The target is a phage gp6-like head-tail connector protein: MEIEESSLAEKLKAHLHFEEGMDDSLLELYIKNAEKYVKKATGKQAEYLVIMVAGIMFEYRVSEKELGEALEAMTPFFVQEAFVDEETNEQP

The starting binder is a nanobody, numbered sequentially rather than by an antibody scheme: QVKLEESGGGLVQAGRSLRLSCAASEHIDSLQAIGWFRQAPGKERESVAVIFPSIGMISYADSVKGRFTISRDNAKKTLYLQMNSLKPEDTAVYYCAARRSDYGSRESWGQGTQVTVSS

This is the structural model for those sequences.
């Protein structure tokens, strides 16, 4: 029996409430762009931020103004991610 | 590690303005992020305003929007915080903090400058 983790594409489709048969051919492109954006903003590619930013880029892809406003609203999360100490290398 | 030195703090009456400066050892636009944080006695440190140079975005805390303005002079390696319409609730130690793009395990912090707003 194989156990398979959800891909970022599957998680993004769930986030966006995609239904079977909807056109998902560009989702990987939005994911790649979101990964680059989150990396540029925070130095990291936190999965939840990648999913949120990819969703924003998809939903507002035709409105530069709304896209900009939605990304600006994400900046408090970027601050938290950029200035939170990484705990994976610290001893309890 | 980025060296950061704050200045411009002091005692000021409510409703007045104050401008903080932070001298950095690197150009502001070369950093991942740089900004102002504050900590009041007995409270957790909170972000006030942060610039993300590579994505061209600025974040403000809701409590300071419309009153505080972050800016920089990249050539002088200096970050500024213009604080207008100050309130007693703004009383805190203000810190400049930055993270380099090459991404160490730590961000850098200045020593802090005290801002006290009297009623």

The site centers on a hydrophobic patch on the target's helices, including Phe78, Val79 and Phe83. The binder's CDR1 loop meets the helix end at target Lys40 to Gly43, CDR2 lies across the helices, and CDR3 approaches an acidic loop around target Asp85. All structures and binding effects described here are computed, not measured.

We begin with Ser59→Asn/Ser105→Asp. Binder Ser59 hydrogen-bonds to target Thr75, while Ser105 only grazes target Asp85. If we introduce this pair, predicted binding holds steady. Asn59 keeps the hydrogen bond and also reaches target Val79, and Asp105 makes no lasting contact. One small polar side chain seems to stand in for another at 59, and the starting design stays.

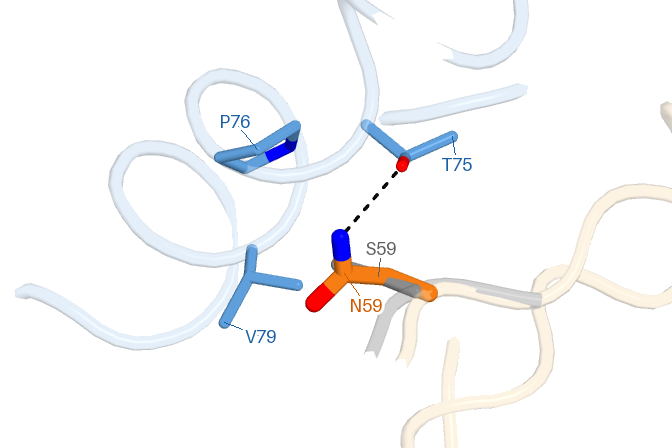
Ser59→Asn, with the old side chain gray, the new one orange, and target Thr75, Pro76 and Val79 blue. Each close-up shows one of several predicted models, with close polar atoms joined by dashes; some don't hold up in repeat predictions, and the text doesn't count them.

In Ile58→Met/Tyr103→Ala/Glu107→Gln, the only substantial contact belongs to Glu107, which rests on target Phe83 near the like-charged Asp85. Predicted affinity is similar to that of the best design so far. Gln107 removes the repulsion and bonds to the Phe83 backbone, but binder Ser54 loses its bond to target Lys40. The effects may cancel, and nothing is kept.

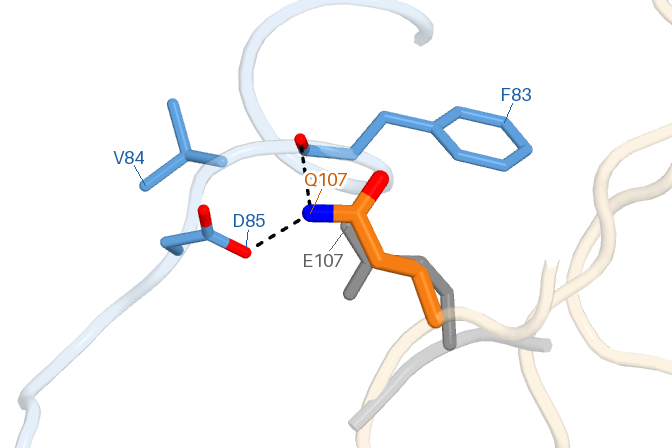
Glu107→Gln beside target Phe83, Val84 and Asp85.

Ser54→Gly/Met57→Arg/Glu107→Pro changes that same serine and glutamate, plus a methionine lying against target Leu71, Glu72 and Thr75. In simulations of the complex, this variant is predicted to bind more favorably and becomes the best design so far. Arg57 hydrogen-bonds to target Tyr37 and the Gly68 backbone, Pro107 covers target Phe83 without a negative charge, and Gly54 merely brushes target Lys40. New bonds and relieved repulsion could both contribute.

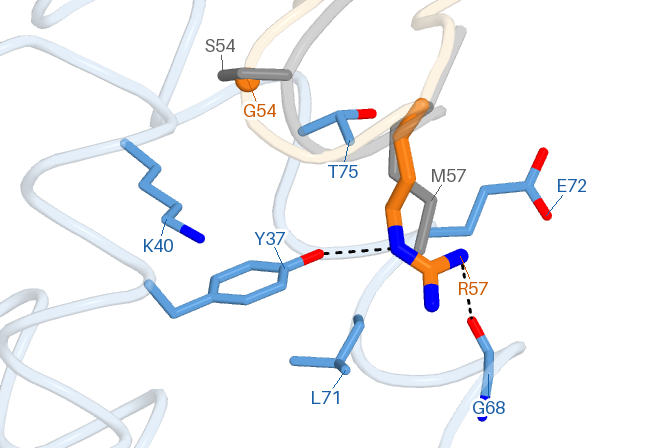
Met57→Arg and Ser54→Gly among target Tyr37, Lys40, Gly68, Leu71 and Thr75.

Gln32→Asp/Arg57→Leu/Ile58→Phe replaces the new arginine, the peripheral Ile58, and a glutamine that bonds to the target backbone at Lys40, Ala41 and Gly43. The set likely leaves modelled complex formation about unchanged, and is not kept. Asp32 and Phe58 hardly engage, while Leu57 lies against target Leu71, Glu72 and Thr75. The contacts do not clearly explain why losing those hydrogen bonds costs so little.

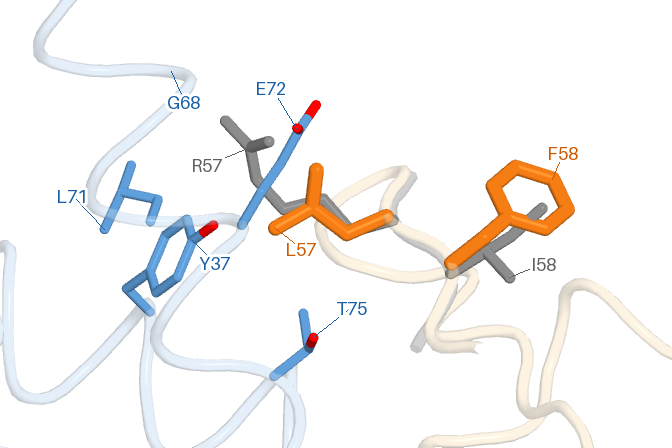
Arg57→Leu and Ile58→Phe near target Tyr37, Leu71, Glu72 and Thr75.

Next comes Ile34→Val/Phe52→Glu/Ile55→Leu. Ile34 is marginal, but Phe52 covers target Ala41, Phe78 and Val79, and Ile55 nestles among target Tyr37, Lys40, Ala41 and Phe78. With these replacements we see far looser predicted binding and no reliable placement of the binder. Glu52 is the main suspect, since burying a carboxylate against hydrophobic residues strips away its water without offering a partner.

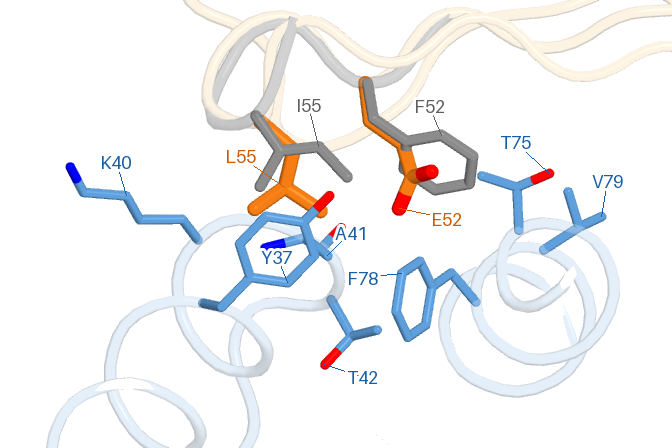
Ile55→Leu and Phe52→Glu, laid onto the earlier pose, with target Tyr37, Ala41, Phe78 and Val79.

Val50→Glu/Ile58→Trp/Arg106→Gly alters a valine on target Val79 and Phe83, the peripheral Ile58, and an arginine salt-bridged to target Asp85. Computed affinity is far lower than for the best design so far, and the binding geometry is uncertain. An acid on the hydrophobic patch and the removal of the salt bridge are both plausible causes.

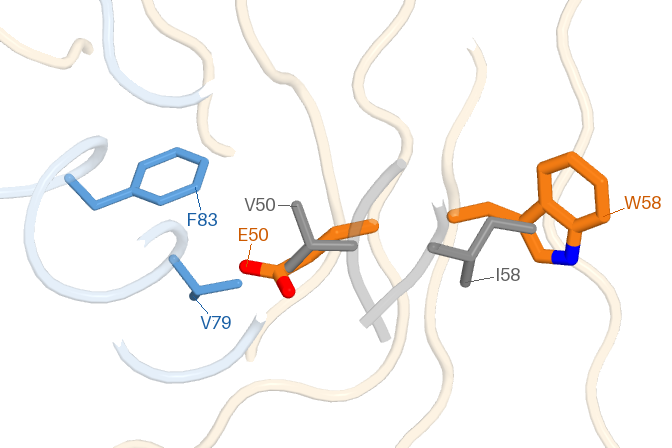
Val50→Glu and Ile58→Trp with target Val79 and Phe83.

Val50→His/Phe52→Leu revisits two binder residues that meet over target Val79. The simulated complex is predicted to form more favorably, and both replacements are carried forward. His50 lies against target Val79 and Phe83, and Leu52 against Phe78 and Val79. Unlike glutamate, histidine is readily neutral, so its ring may suit this surface. Several contacts disappear, however, including binder Ser59's hydrogen bond, so the gain has no obvious source.

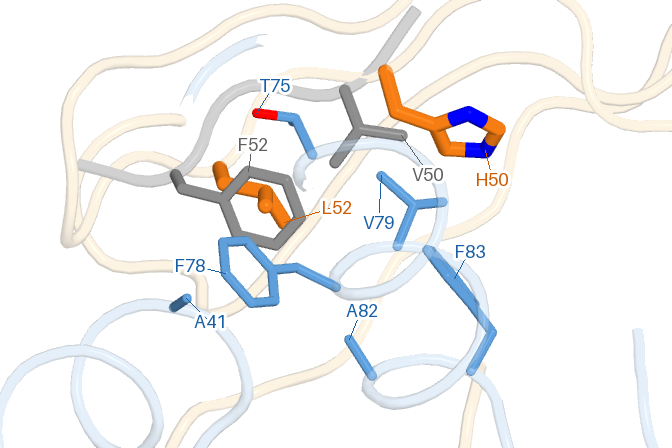
Phe52→Leu and Val50→His against target Phe78, Val79 and Phe83.

In Ser59→Leu/Ala97→Met/Arg99→Ser, the serine touches target Thr75 and Pro76, the alanine sits on target Phe83, and the arginine bonds to the target backbone at Thr42 and Ala82. The combination is predicted to strongly disfavor complex formation. No trustworthy pose emerges, but the larger side chains may crowd the interface while Ser99 is too short to replace the arginine.

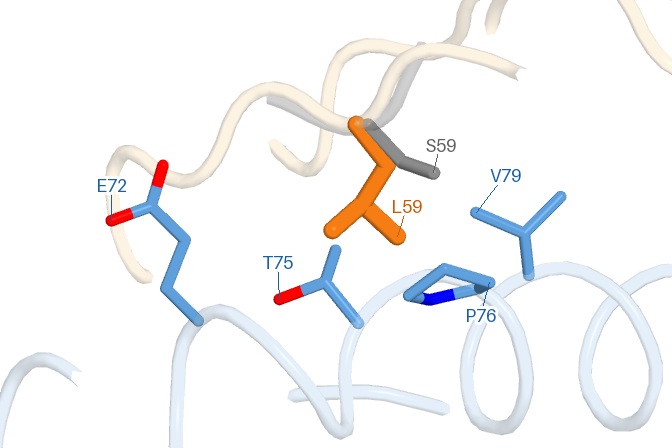
Ser59→Leu, laid onto the earlier pose, near target Glu72, Thr75, Pro76 and Val79.

Gln32→Thr/Ile55→Met/Arg99→Leu changes both binder residues that bond to the backbone at the target's helix end, along with the isoleucine on target Phe78. If we introduce these, expected binding is much looser, with no dependable pose. Losing both polar anchors together could be responsible, though the methionine may also contribute.

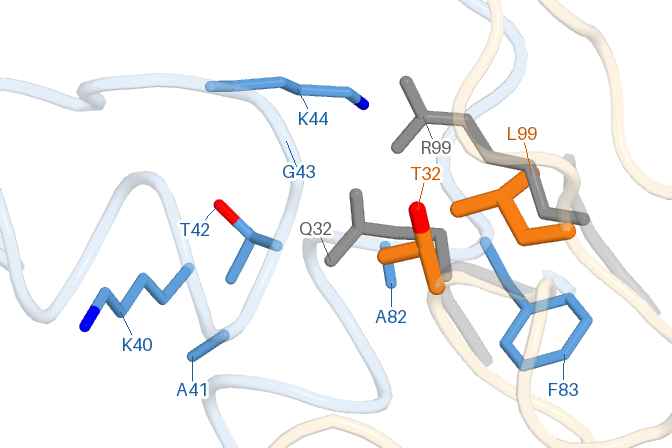
Gln32→Thr and Arg99→Leu, laid onto the earlier pose, beside target Lys40 to Lys44 and Ala82.

Gln32→Leu/Pro107→Arg replaces that glutamine and the proline resting on target Phe83 and Asp85. Predicted affinity is lower than for the best design so far. Arg107 adds hydrogen bonds to both those residues, but Leu32 only leans on target Thr42 and Gly43, and binder Arg99 loses its bond to Thr42. A nonpolar side chain may suit this exposed backbone poorly.

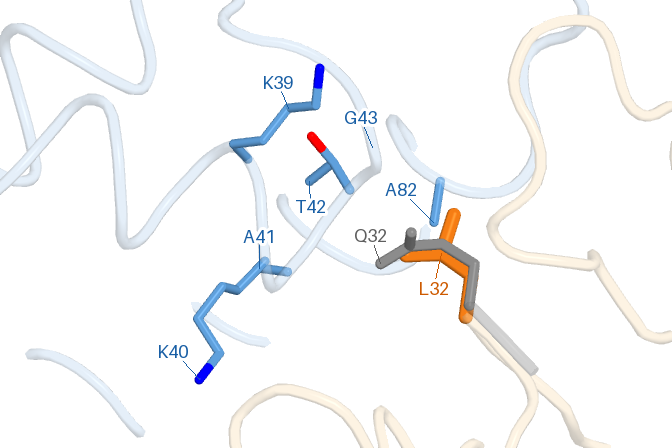
Gln32→Leu beside target Lys39 to Gly43.

Leu52→Thr/Ile55→Thr/Ala97→Val involves two residues touching target Phe78 and the alanine on target Phe83. In simulation, this variant is predicted to bind far less favorably and has no well-defined orientation. Short, polar threonines probably cover the patch poorly, and valine may be too bulky at 97.

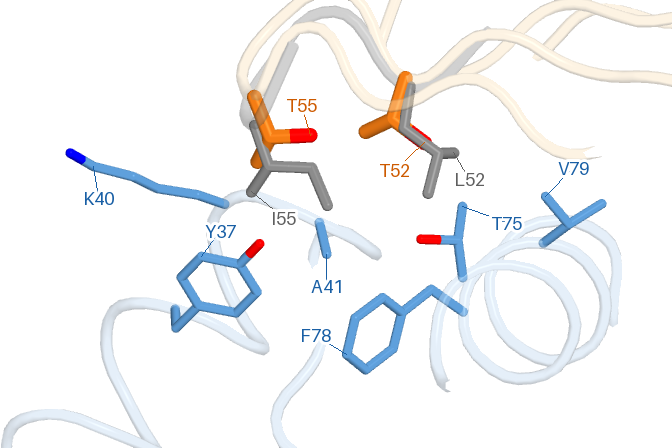
Ile55→Thr and Leu52→Thr, laid onto the earlier pose, with target Tyr37, Ala41, Phe78 and Val79.

Asp102→Gly/Tyr103→Pro changes two CDR3 residues without lasting target contacts. The pair likely favors complex formation in the model, and joins the best design so far. Neither new residue engages the target, so contacts offer no explanation. A changed loop shape, or less negative charge facing an acidic target, might help.

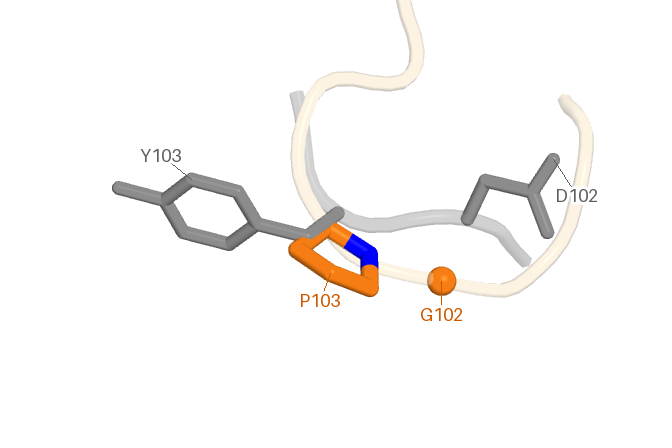
Asp102→Gly and Tyr103→Pro, with no target residue close enough to draw.

In Leu52→Ile/Ala98→Thr, the leucine lies on target Thr75, Phe78 and Val79, and the alanine skims target Phe83. Introducing the pair gives looser predicted binding. Ile52 adds target Ala41, but binder Phe37, Arg106 and Pro107 lose packing against target Pro92, Glu87 and Asp85, respectively. A local gain may be outweighed by a poorer fit elsewhere.

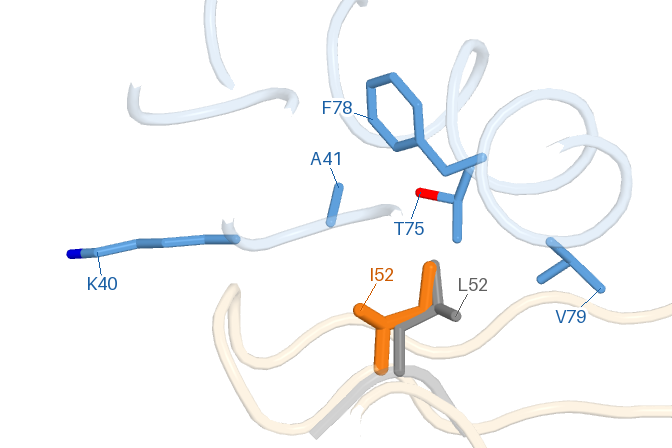
Leu52→Ile among target Ala41, Thr75, Phe78 and Val79.

Gln32→Tyr/Pro107→Tyr puts aromatic rings in place of the glutamine at the target's helix end and the proline on target Phe83 and Asp85. Modelled affinity is far lower than for the best design so far. Tyr107 adds contact with target Val84, but Tyr32 makes none of the glutamine's hydrogen bonds, and packing on target Glu87 and Pro92 is lost. The rings may be too large to seat well.

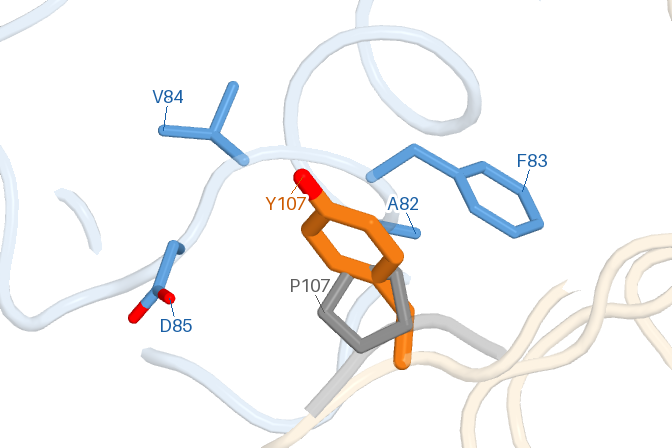
Pro107→Tyr beside target Ala82 to Asp85.

Ala33→Val/Leu52→Lys/Ser59→Phe changes residues touching target Phe83, the Phe78 and Val79 pair, and Thr75, respectively. From the simulations, the variant is expected to bind much less favorably, without a credible docking arrangement. Lys52 would put a charge on the hydrophobic patch, echoing Glu52, and a bulky residue at 59 may add to the cost.

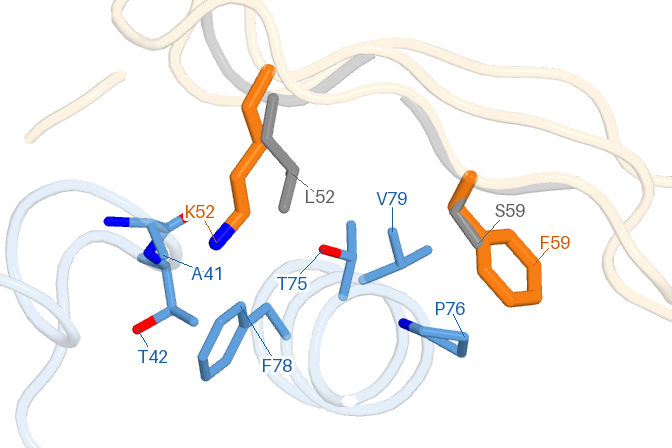
Leu52→Lys and Ser59→Phe, laid onto the earlier pose, near target Thr75, Pro76, Phe78 and Val79.

Ala33→Val/Pro53→Leu/Ile55→Leu replaces the alanine on target Phe83, a proline with no steady contact, and the isoleucine between target Tyr37 and Phe78. The trio is expected to favor complex formation and is carried forward. Val33 reaches target Ala82 as well as Phe83, Leu55 keeps the isoleucine's partners, and Leu53 stays clear. Binder Arg57 gains a bond to target Thr75, though Gln32 retains only its bond to target Lys40. Better packing may explain the gain. Val33 and Leu55 each appeared in a poor variant earlier, which suggests that their companions caused those losses.

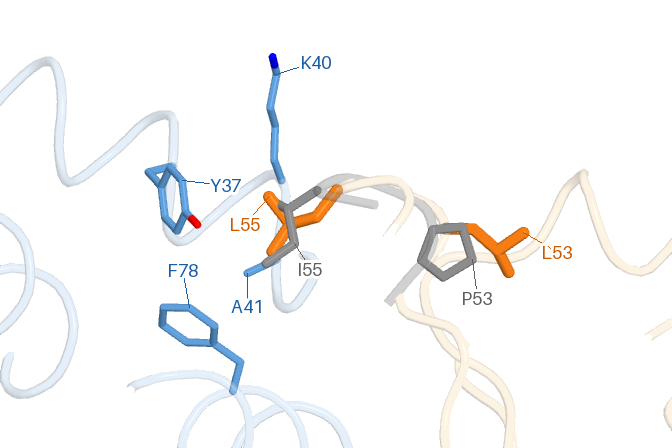
Ile55→Leu and Pro53→Leu with target Tyr37, Lys40, Ala41 and Phe78.

In Gln32→Tyr/Arg106→Gly/Pro107→Asn, the glutamine bonds to target Lys40, the arginine pairs with target Asp85 and Glu87, and the proline lies along target Phe83 to Asp85. If we introduce this set, predicted binding is far looser. Asn107 bonds to the Phe83 backbone, but Tyr32 makes no hydrogen bond and Gly106 gives up the salt bridges. Both losses probably matter, though neither is tested alone.

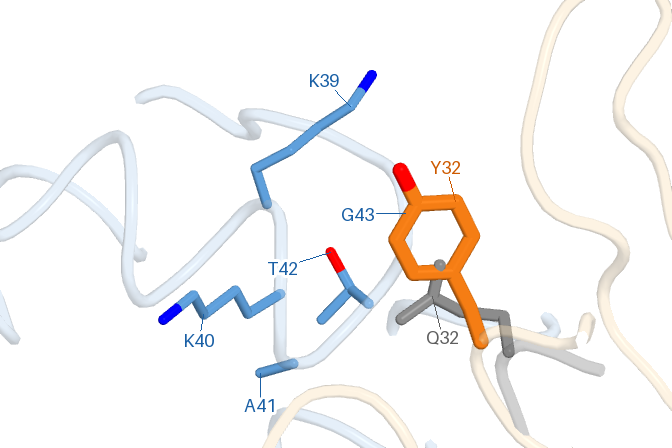
Gln32→Tyr beside target Lys39 to Gly43.

The best design overall carries Ala33→Val/Val50→His/Phe52→Leu/Pro53→Leu/Ser54→Gly/Ile55→Leu/Met57→Arg/Asp102→Gly/Tyr103→Pro/Glu107→Pro and is predicted to bind far better than the start: QVKLEESGGGLVQAGRSLRLSCAASEHIDSLQVIGWFRQAPGKERESVAHILLGLGRISYADSVKGRFTISRDNAKKTLYLQMNSLKPEDTAVYYCAARRSGPGSRPSWGQGTQVTVSS

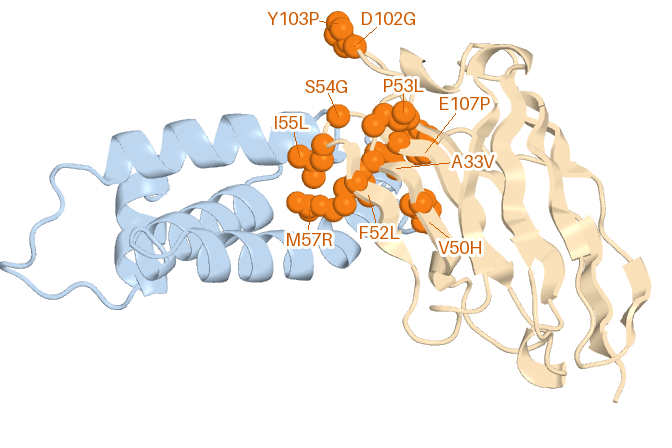
The final complex, with the target pale blue, the binder pale orange, and side chains that differ from the start as orange spheres.

The predictions favor a binder that covers target Phe78, Val79 and Phe83 with uncharged, moderately sized side chains: Val33, His50, Leu52, Leu55 and Pro107, supported by the small Ala97 and framework Phe37 and Trp109. Around this core they favor polar partners, with Gln32 and Arg99 bonding to target backbone, Arg57 reaching target Tyr37 and Thr75, and Arg99 and Arg106 pairing with the target's acidic Asp85 to Glu87. They argue against charge at binder position 52, an acid at 50, threonines at 52 and 55, bulk at 32, 59 or 97, and removing Arg99 or Arg106. Because every variant combines replacements, each of these preferences remains an inference.